# Redesigning a minibinder against a Dyella LprI-like protein

The starting design is a 69-residue minibinder that lays its second and third helices against a helical face of the target, a lysozyme inhibitor LprI-like N-terminal domain-containing protein from an unclassified Dyella.

Target sequence: MDARRSEKATVTPRESAPQERPRITAFIAIAAGLTTERAAQDGRLNTTYKALLGKLQGEAKDDLVIAERARLDFHNKSDSLESALYGDGRVADLEVTQNEVFRLCERANTLERYLSIANDL

Starting binder: MSLLSYIKSFVSPLEKYSSKTGSSVAKVLVSPLKKVEEEAEEDGDDEDDVIRRLLVIIIRFFFYVIFRR

Predicted starting complex, target first:
């Protein structure tokens, strides 16, 4: 996202009621939807991870634990980097949160594929 | 195509998808999309960066919900 247009002339009077502005209402609704979806995908990731742990033994199980630790570390560092890149502000926060949700979903999908493979063995 | 025209062209498909599928995530996106449309109509702003970014967030989220497997 290009933030070059974030600086605006502010000579116009402020709107009086933030809660009644369509823009503020949209922020709240989108944030709620993203937060709900983040929790759902995190839950799916963890449930799938636990199922996969139950299917694996020995070195394969150890490798899964190591991979998930690295994935979590990458996830958290990606959030930090994106917060810096997108900058401050409500829209930037939504953009970073959305990327977080997509990242969790992709990982959960990958773990489900691994689980499918493990179940076929 | 103007930003407002693009917003209007997306409202009907989103509403239809939400109604037909019962998707809870698509359903919750209808209200913020209509609020973004209302903001764009009320303001003579030419291509407000915030409105455009919100629209992109909504569209990305909608297609994500459809394809999140």
């Amino acid at each position: 996202m290009d933030a070059r247009r974030s600086e605006k002339a502010t000579v116009t009077p402020r709107e009086s009621a933030p809660q009644e502005r369509p823009r503020i209402t949209a922020f709240i609704a989108i944030a709620a939807g993203l937060t709900t979806e983040r929790a759902a995908q995190d839950g799916r990731l963890n449930t799938t991870y636990k199922a996969l742990l139950g299917k694996l033994q020995g070195e394969a199980k150890d490798d899964l634990v190591i991979a998930e630790r690295a994935r979590l570390d990458f996830h958290n560092k990606s959030d930090s980097l994106e917060s810096a890149l997108y900058g401050d502000g409500r829209v930037a926060d939504l953009e970073v949160t959305q990327n977080e949700v997509f990242r969790l979903c992709e990982r959960a999908n990958t773990l489900e594929r691994y689980l499918s493979i493990a179940n076929d063995l | 195509m103007s930003l407002l025209s693009y917003i209007k062209s997306f409202v009907s498909p989103l509403e239809k998808y939400s109604s037909k599928t019962g998707s809870s995530v698509a359903k919750v996106l209808v209200s913020p999309l209509k609020k973004v449309e209302e903001e764009a109509e009320e303001d003579g702003d030419d291509e407000d960066d915030v409105i455009r970014r919100l629209l992109v967030i909504i569209i990305r989220f909608f297609f994500y919900v459809i394809f999140r497997r």

Residues belong to the binder unless marked as the target's. Helix 2 sits against the target stretch from R21 to I30, while helix 3 runs from target R23 and V91 past Q98 to E37 and C105. Every structure here, and every gain, loss or tie, is calculated rather than measured. Each trial alters the parent, the best design so far.

## Trial 1: E to Y at position 42, E to Q at 47, R to L at 53

E42 grazes target P22, E47 has no steady partner, and R53 rests on target V91 while pairing with E95. When these changes are introduced, the predicted complex is much weaker. Y42 packs on target P22, but L53 cannot form the salt bridge and V50 leaves target V91, losses that may contribute.

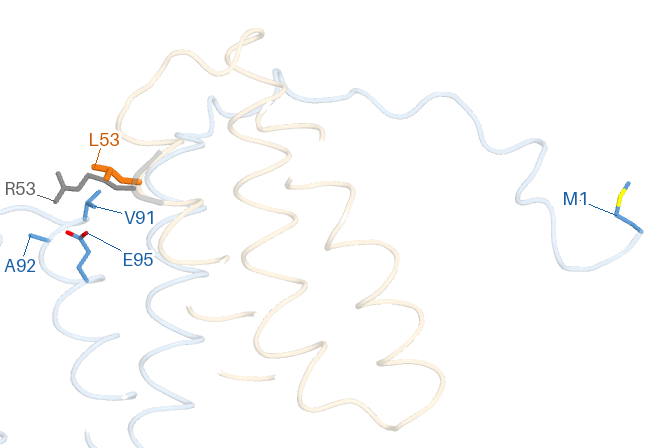
R to L at position 53 near target V91 and E95, with old side chains gray, new ones orange and target residues blue. Throughout, dashed lines are the polar contacts of just the one model drawn; some don't hold up in repeat predictions, and the text doesn't count them.

## Trial 2: L to M at position 54, I to L at 58

L54 touches target V91, and I58 target I30. The predicted grip stays about as it was, so the parent remains. M54 shifts to target A26 and F27 while L58 keeps the old contact, suggesting room for similar hydrophobic residues.

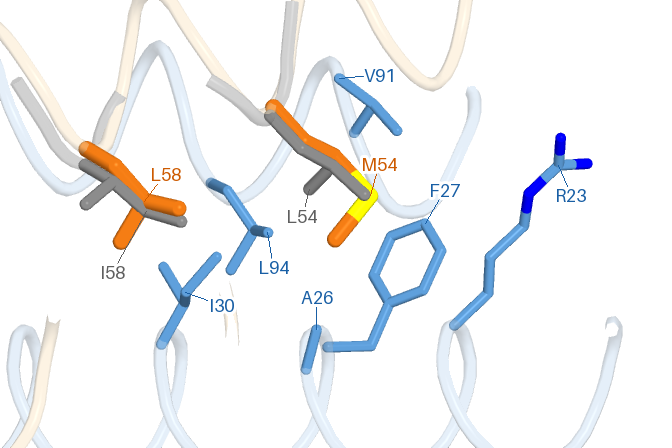
L to M at position 54 and I to L at 58, near target A26, F27, I30 and V91.

## Trial 3: E to L at position 42, V to E at 50

E42 brushes target P22, and V50 lies against target R23 and V91. Relative to the parent, predicted binding improves greatly, and both changes carry forward. E50 forms salt bridges with target R23 and R90 while still touching V91. L42 has no steady contact, so charge pairing is the likelier cause, though neither change is tested alone.

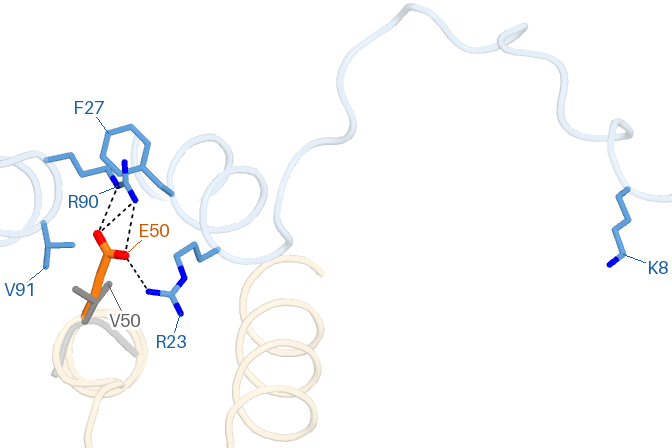
V to E at position 50, near target R23, R90 and V91.

## Trial 4: P to W at position 32, I to N at 57

P32 sits on target A26, A29 and I30; I57 packs on target L94 and E95, with a backbone hydrogen bond to Q98. The variant is predicted to underperform the parent badly, and no reliable binding arrangement emerges. Tryptophan may be too bulky, or asparagine too polar.

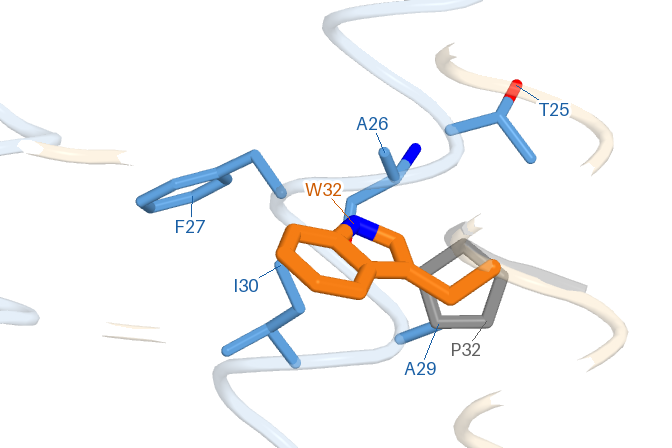
P to W at position 32, overlaid on the parent's pose near target A26, A29 and I30.

## Trial 5: V to E at position 36, R to Y at 60

V36 skims target A26; R60 hydrogen-bonds to target Q98 and N99 and lies against F102. With these changes, the modelled complex seems far more loosely bound. The binder shifts, P32 loses its packing, and E36 finds no partner. Y60 makes only glancing contact, so the lost hydrogen bonds probably matter.

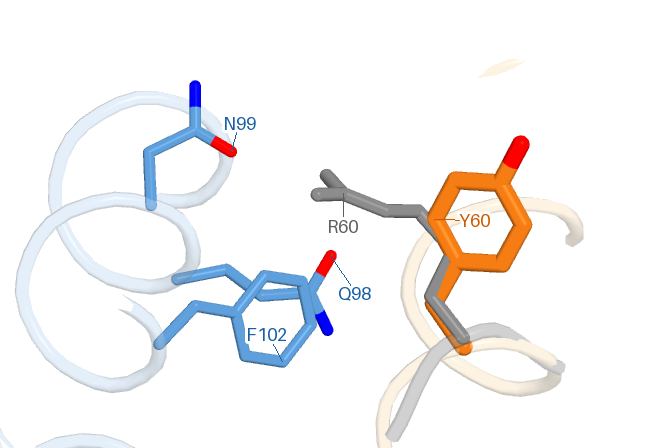
R to Y at position 60, near target Q98, N99 and F102.

## Trial 6: E to Y at position 38, E to D at 50, I to A at 51, F to Y at 61

E38 touches target P22, E50 pairs with target R23 and R90, I51 packs on target R23, and F61 covers target G33, L34 and E37. Once these are replaced, the predicted complex is much weaker. Y38 keeps its contact, Y61 loses target G33, and A51 hardly reaches the target. D50 forms neither salt bridge, plausibly because it is too short.

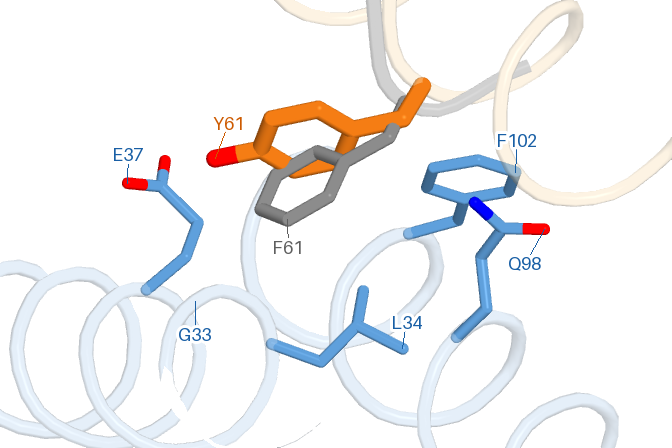
F to Y at position 61, near target G33, L34 and E37.

## Trial 7: E to D at position 39, I to A at 51, I to L at 58, Y to F at 64

E39 pairs with target R21 and R23, I51 and I58 touch target R23 and I30 respectively, and Y64 hydrogen-bonds to target E37. The predicted grip loosens sharply. D39 loses the bridge to target R21, A51 gives up packing, and F64 still packs but lacks the hydrogen-bonding hydroxyl. L58, tolerated earlier, is a less likely cause.

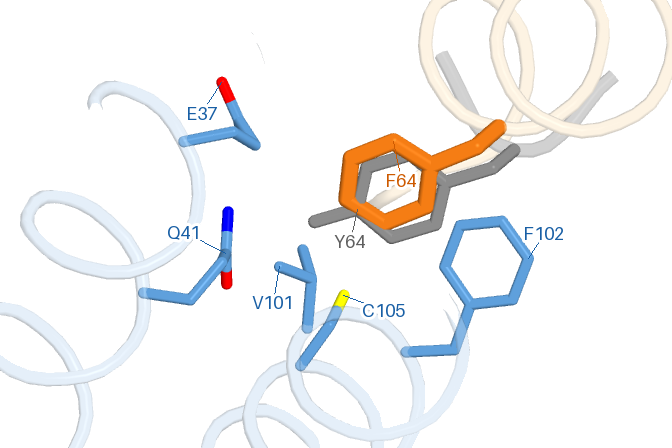
Y to F at position 64, near target E37, V101, F102 and C105.

## Trial 8: E to Q at position 39, D to E at 43, R to Y at 53, Y to E at 64

E39 and D43 pair with target R23, R53 pairs with target E95, and Y64 packs on target E37, V101, F102 and C105. Predicted binding deteriorates severely, and the binder's placement becomes uncertain. Q39 removes a complementary charge, while E64 would put an acid beside target E37; either could be costly.

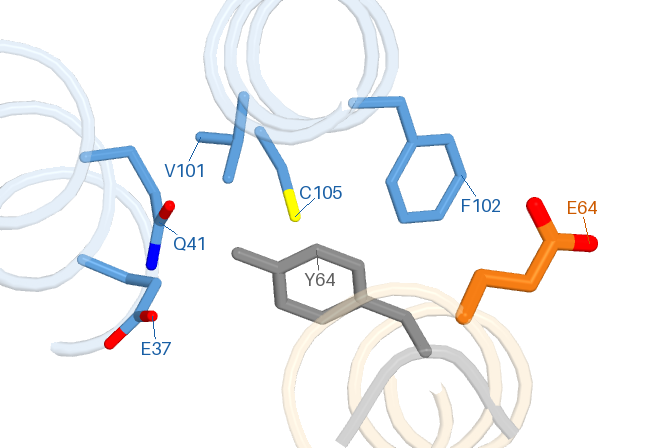
Y to E at position 64, near target E37, V101, F102 and C105.

## Trial 9: R to I at position 53, R to S at 68

R53 and R68 form salt bridges with target E95 and E37, respectively. The variant is predicted to perform like the parent and is not kept. I53 packs on target V91 and E95, S68 makes a backbone hydrogen bond with target N109, and R69 takes over target E37. Neither original bridge seems indispensable when other contacts compensate.

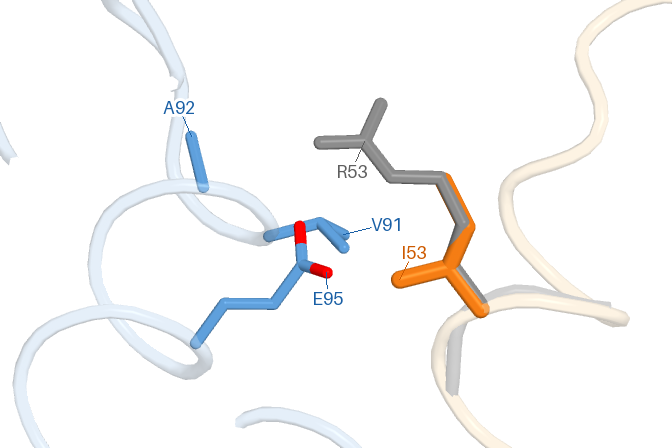
R to I at position 53, near target V91 and E95.

## Trial 10: R to W at position 53, R to M at 60, R to L at 68, R to Q at 69

R53, R60 and R68 engage target E95, Q98 and E37 in turn, while R69 sits by the like-charged target R44. With these changes, the modelled complex seems far looser and has no dependable pose. Removing so much positive charge may leave the target's acids unanswered.

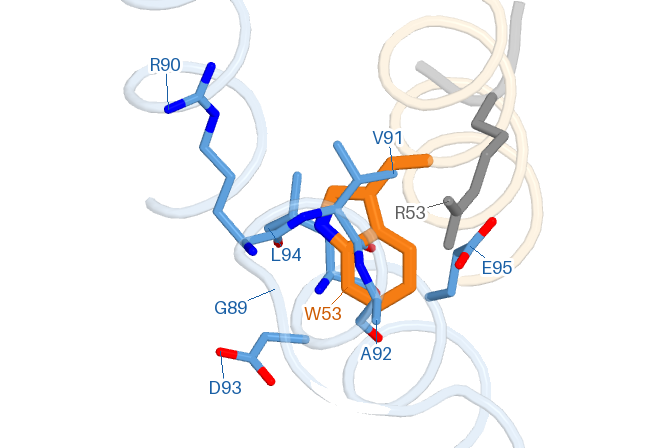
R to W at position 53, overlaid on the parent's pose near target V91 and E95.

## Trial 11: V to I at position 36, E to D at 39, V to M at 65

V36 grazes target A26, E39 pairs with target R21 and R23, and V65 has no steady contact. When these changes are introduced, the predicted complex is tighter, and all carry forward. I36 still only grazes, D39 keeps both bridges this time, M65 reaches target E37, and L42 settles on target P22. The added packing may explain the gain.

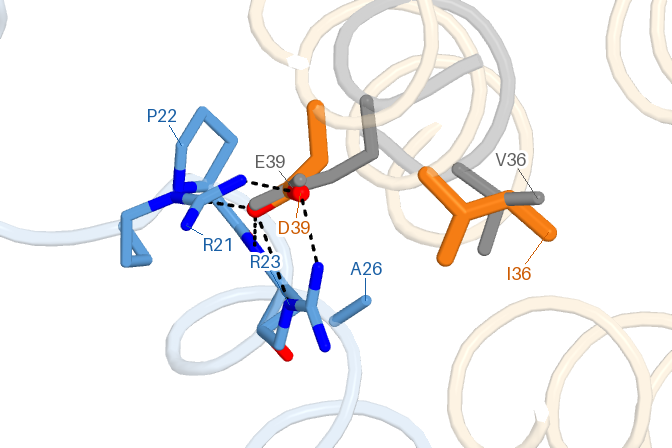
E to D at position 39 and V to I at 36, near target R21, R23 and A26.

## Trial 12: P to E at position 32, R to T at 53

P32 covers target A26, A29 and I30, and R53 pairs with target E95. The predicted grip loosens greatly. T53 packs without a salt bridge. E32 hydrogen-bonds to the backbone of target A26 but loses I30, and K35 lifts away, suggesting that charge suits this nonpolar patch poorly.

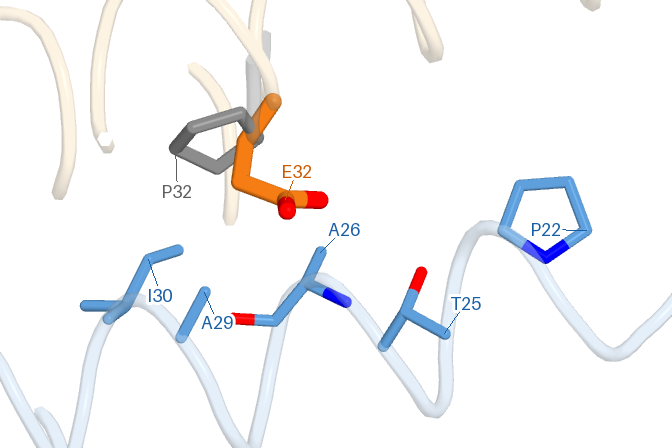
P to E at position 32, near target A26, A29 and I30.

## Trial 13: D to W at position 39, R to A at 53, Y to F at 64, R to T at 69

D39 pairs with target R21 and R23, R53 and Y64 bond to target E95 and E37 respectively, and R69 skims target R44 and N109. Against the parent, predicted binding falls steeply. W39 packs on target R23 and F27, A53 and T69 make little contact, and F64 loses the hydrogen bond. D43 and D48 also lose salt bridges, so a disrupted acidic cluster is a likely contributor.

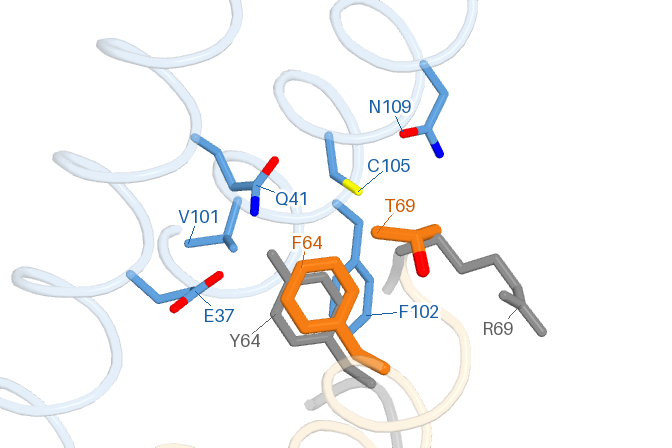
Y to F at position 64 and R to T at 69, near target E37, F102 and N109.

## Trial 14: E to D at position 38, R to H at 53, R to P at 60, R to E at 68

E38 touches target P22; R53, R60 and R68 engage target E95, Q98 and E37 in turn. The variant is predicted to trail the parent by far, with no trustworthy pose. Proline could distort helix 3, and E68 could repel target E37.

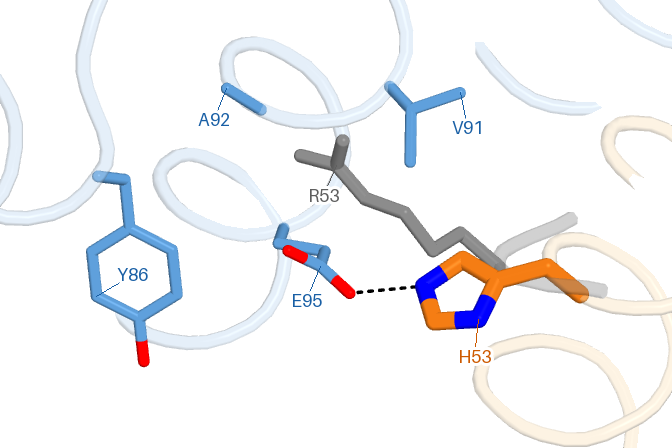
R to H at position 53, near target V91 and E95.

## Trial 15: L to K at position 42, D to E at 48, R to Y at 53

L42 rests on target P22, while D48 and R53 pair with target R23 and E95, respectively. With these changes, the modelled complex seems much more loosely bound. Y53 packs well and hydrogen-bonds to target E95, but E48 disengages, although E47 picks up the target arginines. K42 makes little contact and may be unwelcome near those positive charges.

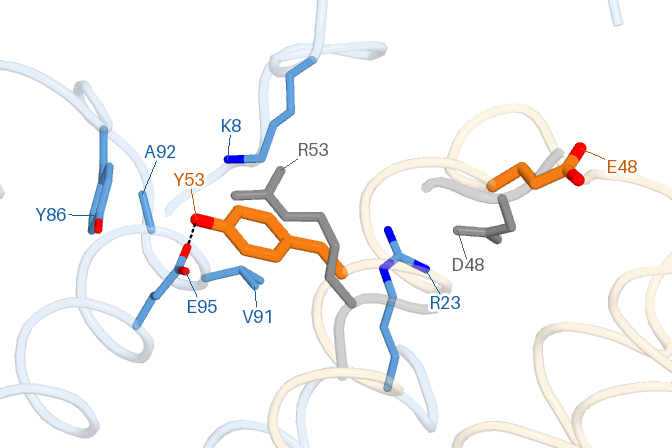
R to Y at position 53 and D to E at 48, near target R23, V91 and E95.

## Trial 16: I to M at position 57, R to I at 60, R to V at 68, R to N at 69

I57 packs on target L94 and E95, R60 bonds to target Q98 and N99, R68 bonds to target E37 and N109, and R69 is peripheral. After these changes, the predicted complex is far weaker and its geometry unresolved. Altering central positions 57 and 60 together may remove the main anchor of helix 3.

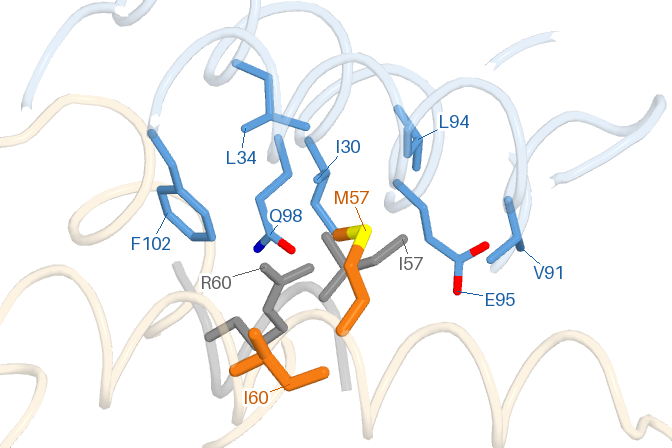
I to M at position 57 and R to I at 60, near target L94, Q98 and F102.

## Trial 17: P to I at position 32, K to L at 35, L to T at 55, R to L at 68

P32 covers target A26, A29 and I30, and K35 target P22, T25 and A26; L55 has no steady contact, and R68 pairs with target E37. The predicted grip tightens, and all four changes carry forward. I32 and L35 keep the same partners, and T55 stays uninvolved. L68 packs on target F102, C105 and E106, R69 takes over target E37 as M65 leaves it, and Y64 gains a hydrogen bond to target Q41. Better hydrophobic matching probably helps, though no change is isolated.

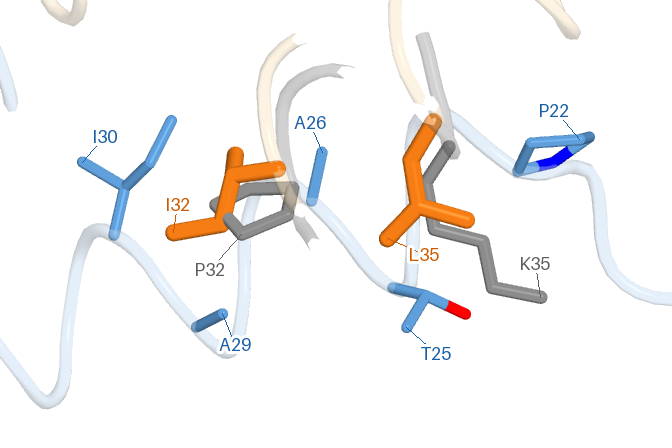
K to L at position 35 and P to I at 32, near target P22, T25, A26 and I30.

## Trial 18: I to V at position 32, E to Q at 50, I to G at 57

I32 touches target A26, A29 and I30, E50 pairs with target R23 and R90, and I57 packs on target L94 and E95. Predicted binding deteriorates drastically, leaving no credible pose. Q50 cannot form salt bridges, and G57 removes packing and may destabilize the helix.

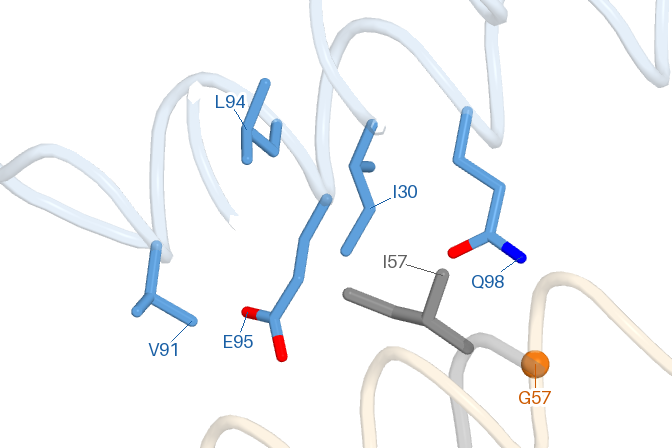
I to G at position 57, near target L94, E95 and Q98.

## Trial 19: D to F at position 48, I to V at 51, I to T at 58, R to A at 60

D48 and I51 engage target R23, I58 touches target I30, and R60 bonds to target Q98 and N99. The variant is predicted to fall far short of the parent. F48 and A60 lose steady contact, while V51 and T58 only brush the target; the losses probably add up.

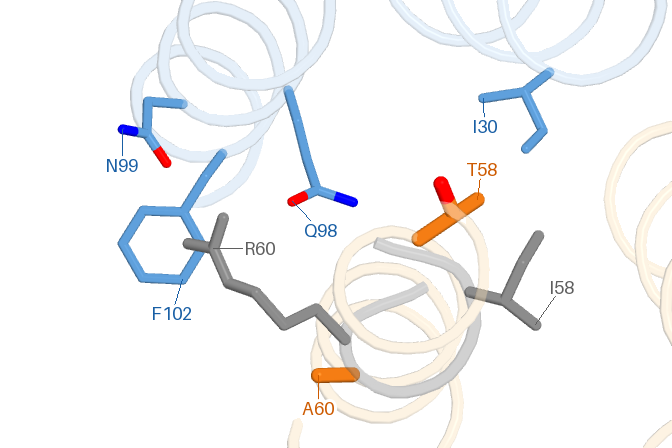
R to A at position 60 and I to T at 58, near target I30, Q98 and N99.

## What the target wants

The best design comes from trial 17 and includes the changes from trials 3 and 11. It is predicted to bind far better than the start, with a confidently modelled interface.

Final binder: MSLLSYIKSFVSPLEKYSSKTGSSVAKVLVSILKLIEEDAELDGDDEDDEIRRLTVIIIRFFFYMIFLR

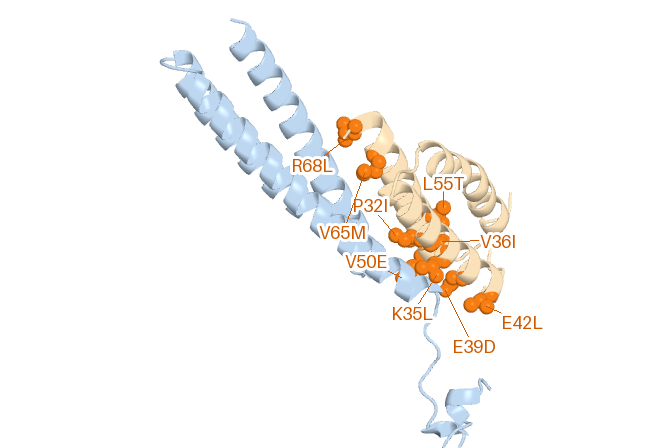
The final complex, with the target pale blue, the binder pale orange and side chains that differ from the start as orange spheres.

The predictions favor acids at binder positions 39, 43, 48 and 50, facing target R21, R23 and R90, with glutamate's reach at 50. They favor medium-sized hydrophobic residues at 32, 35, 54 and 58 around the target's helix from P22 to I30 and its V91, and isoleucine at 51 and 57.

Further along helix 3, they favor R60 for target Q98 and N99, F61 against target L34, and Y64 with its hydroxyl toward target E37 and Q41. Leucine suits position 68 when R69 can pair with target E37. Position 53 keeps arginine, although isoleucine is tolerated in one combination.

The predictions argue against stripping the acidic cluster, placing bulk or charge at 32, putting acids near target E37, or replacing I57, R60 or Y64. Because every trial combines changes, these single-position preferences remain inferences.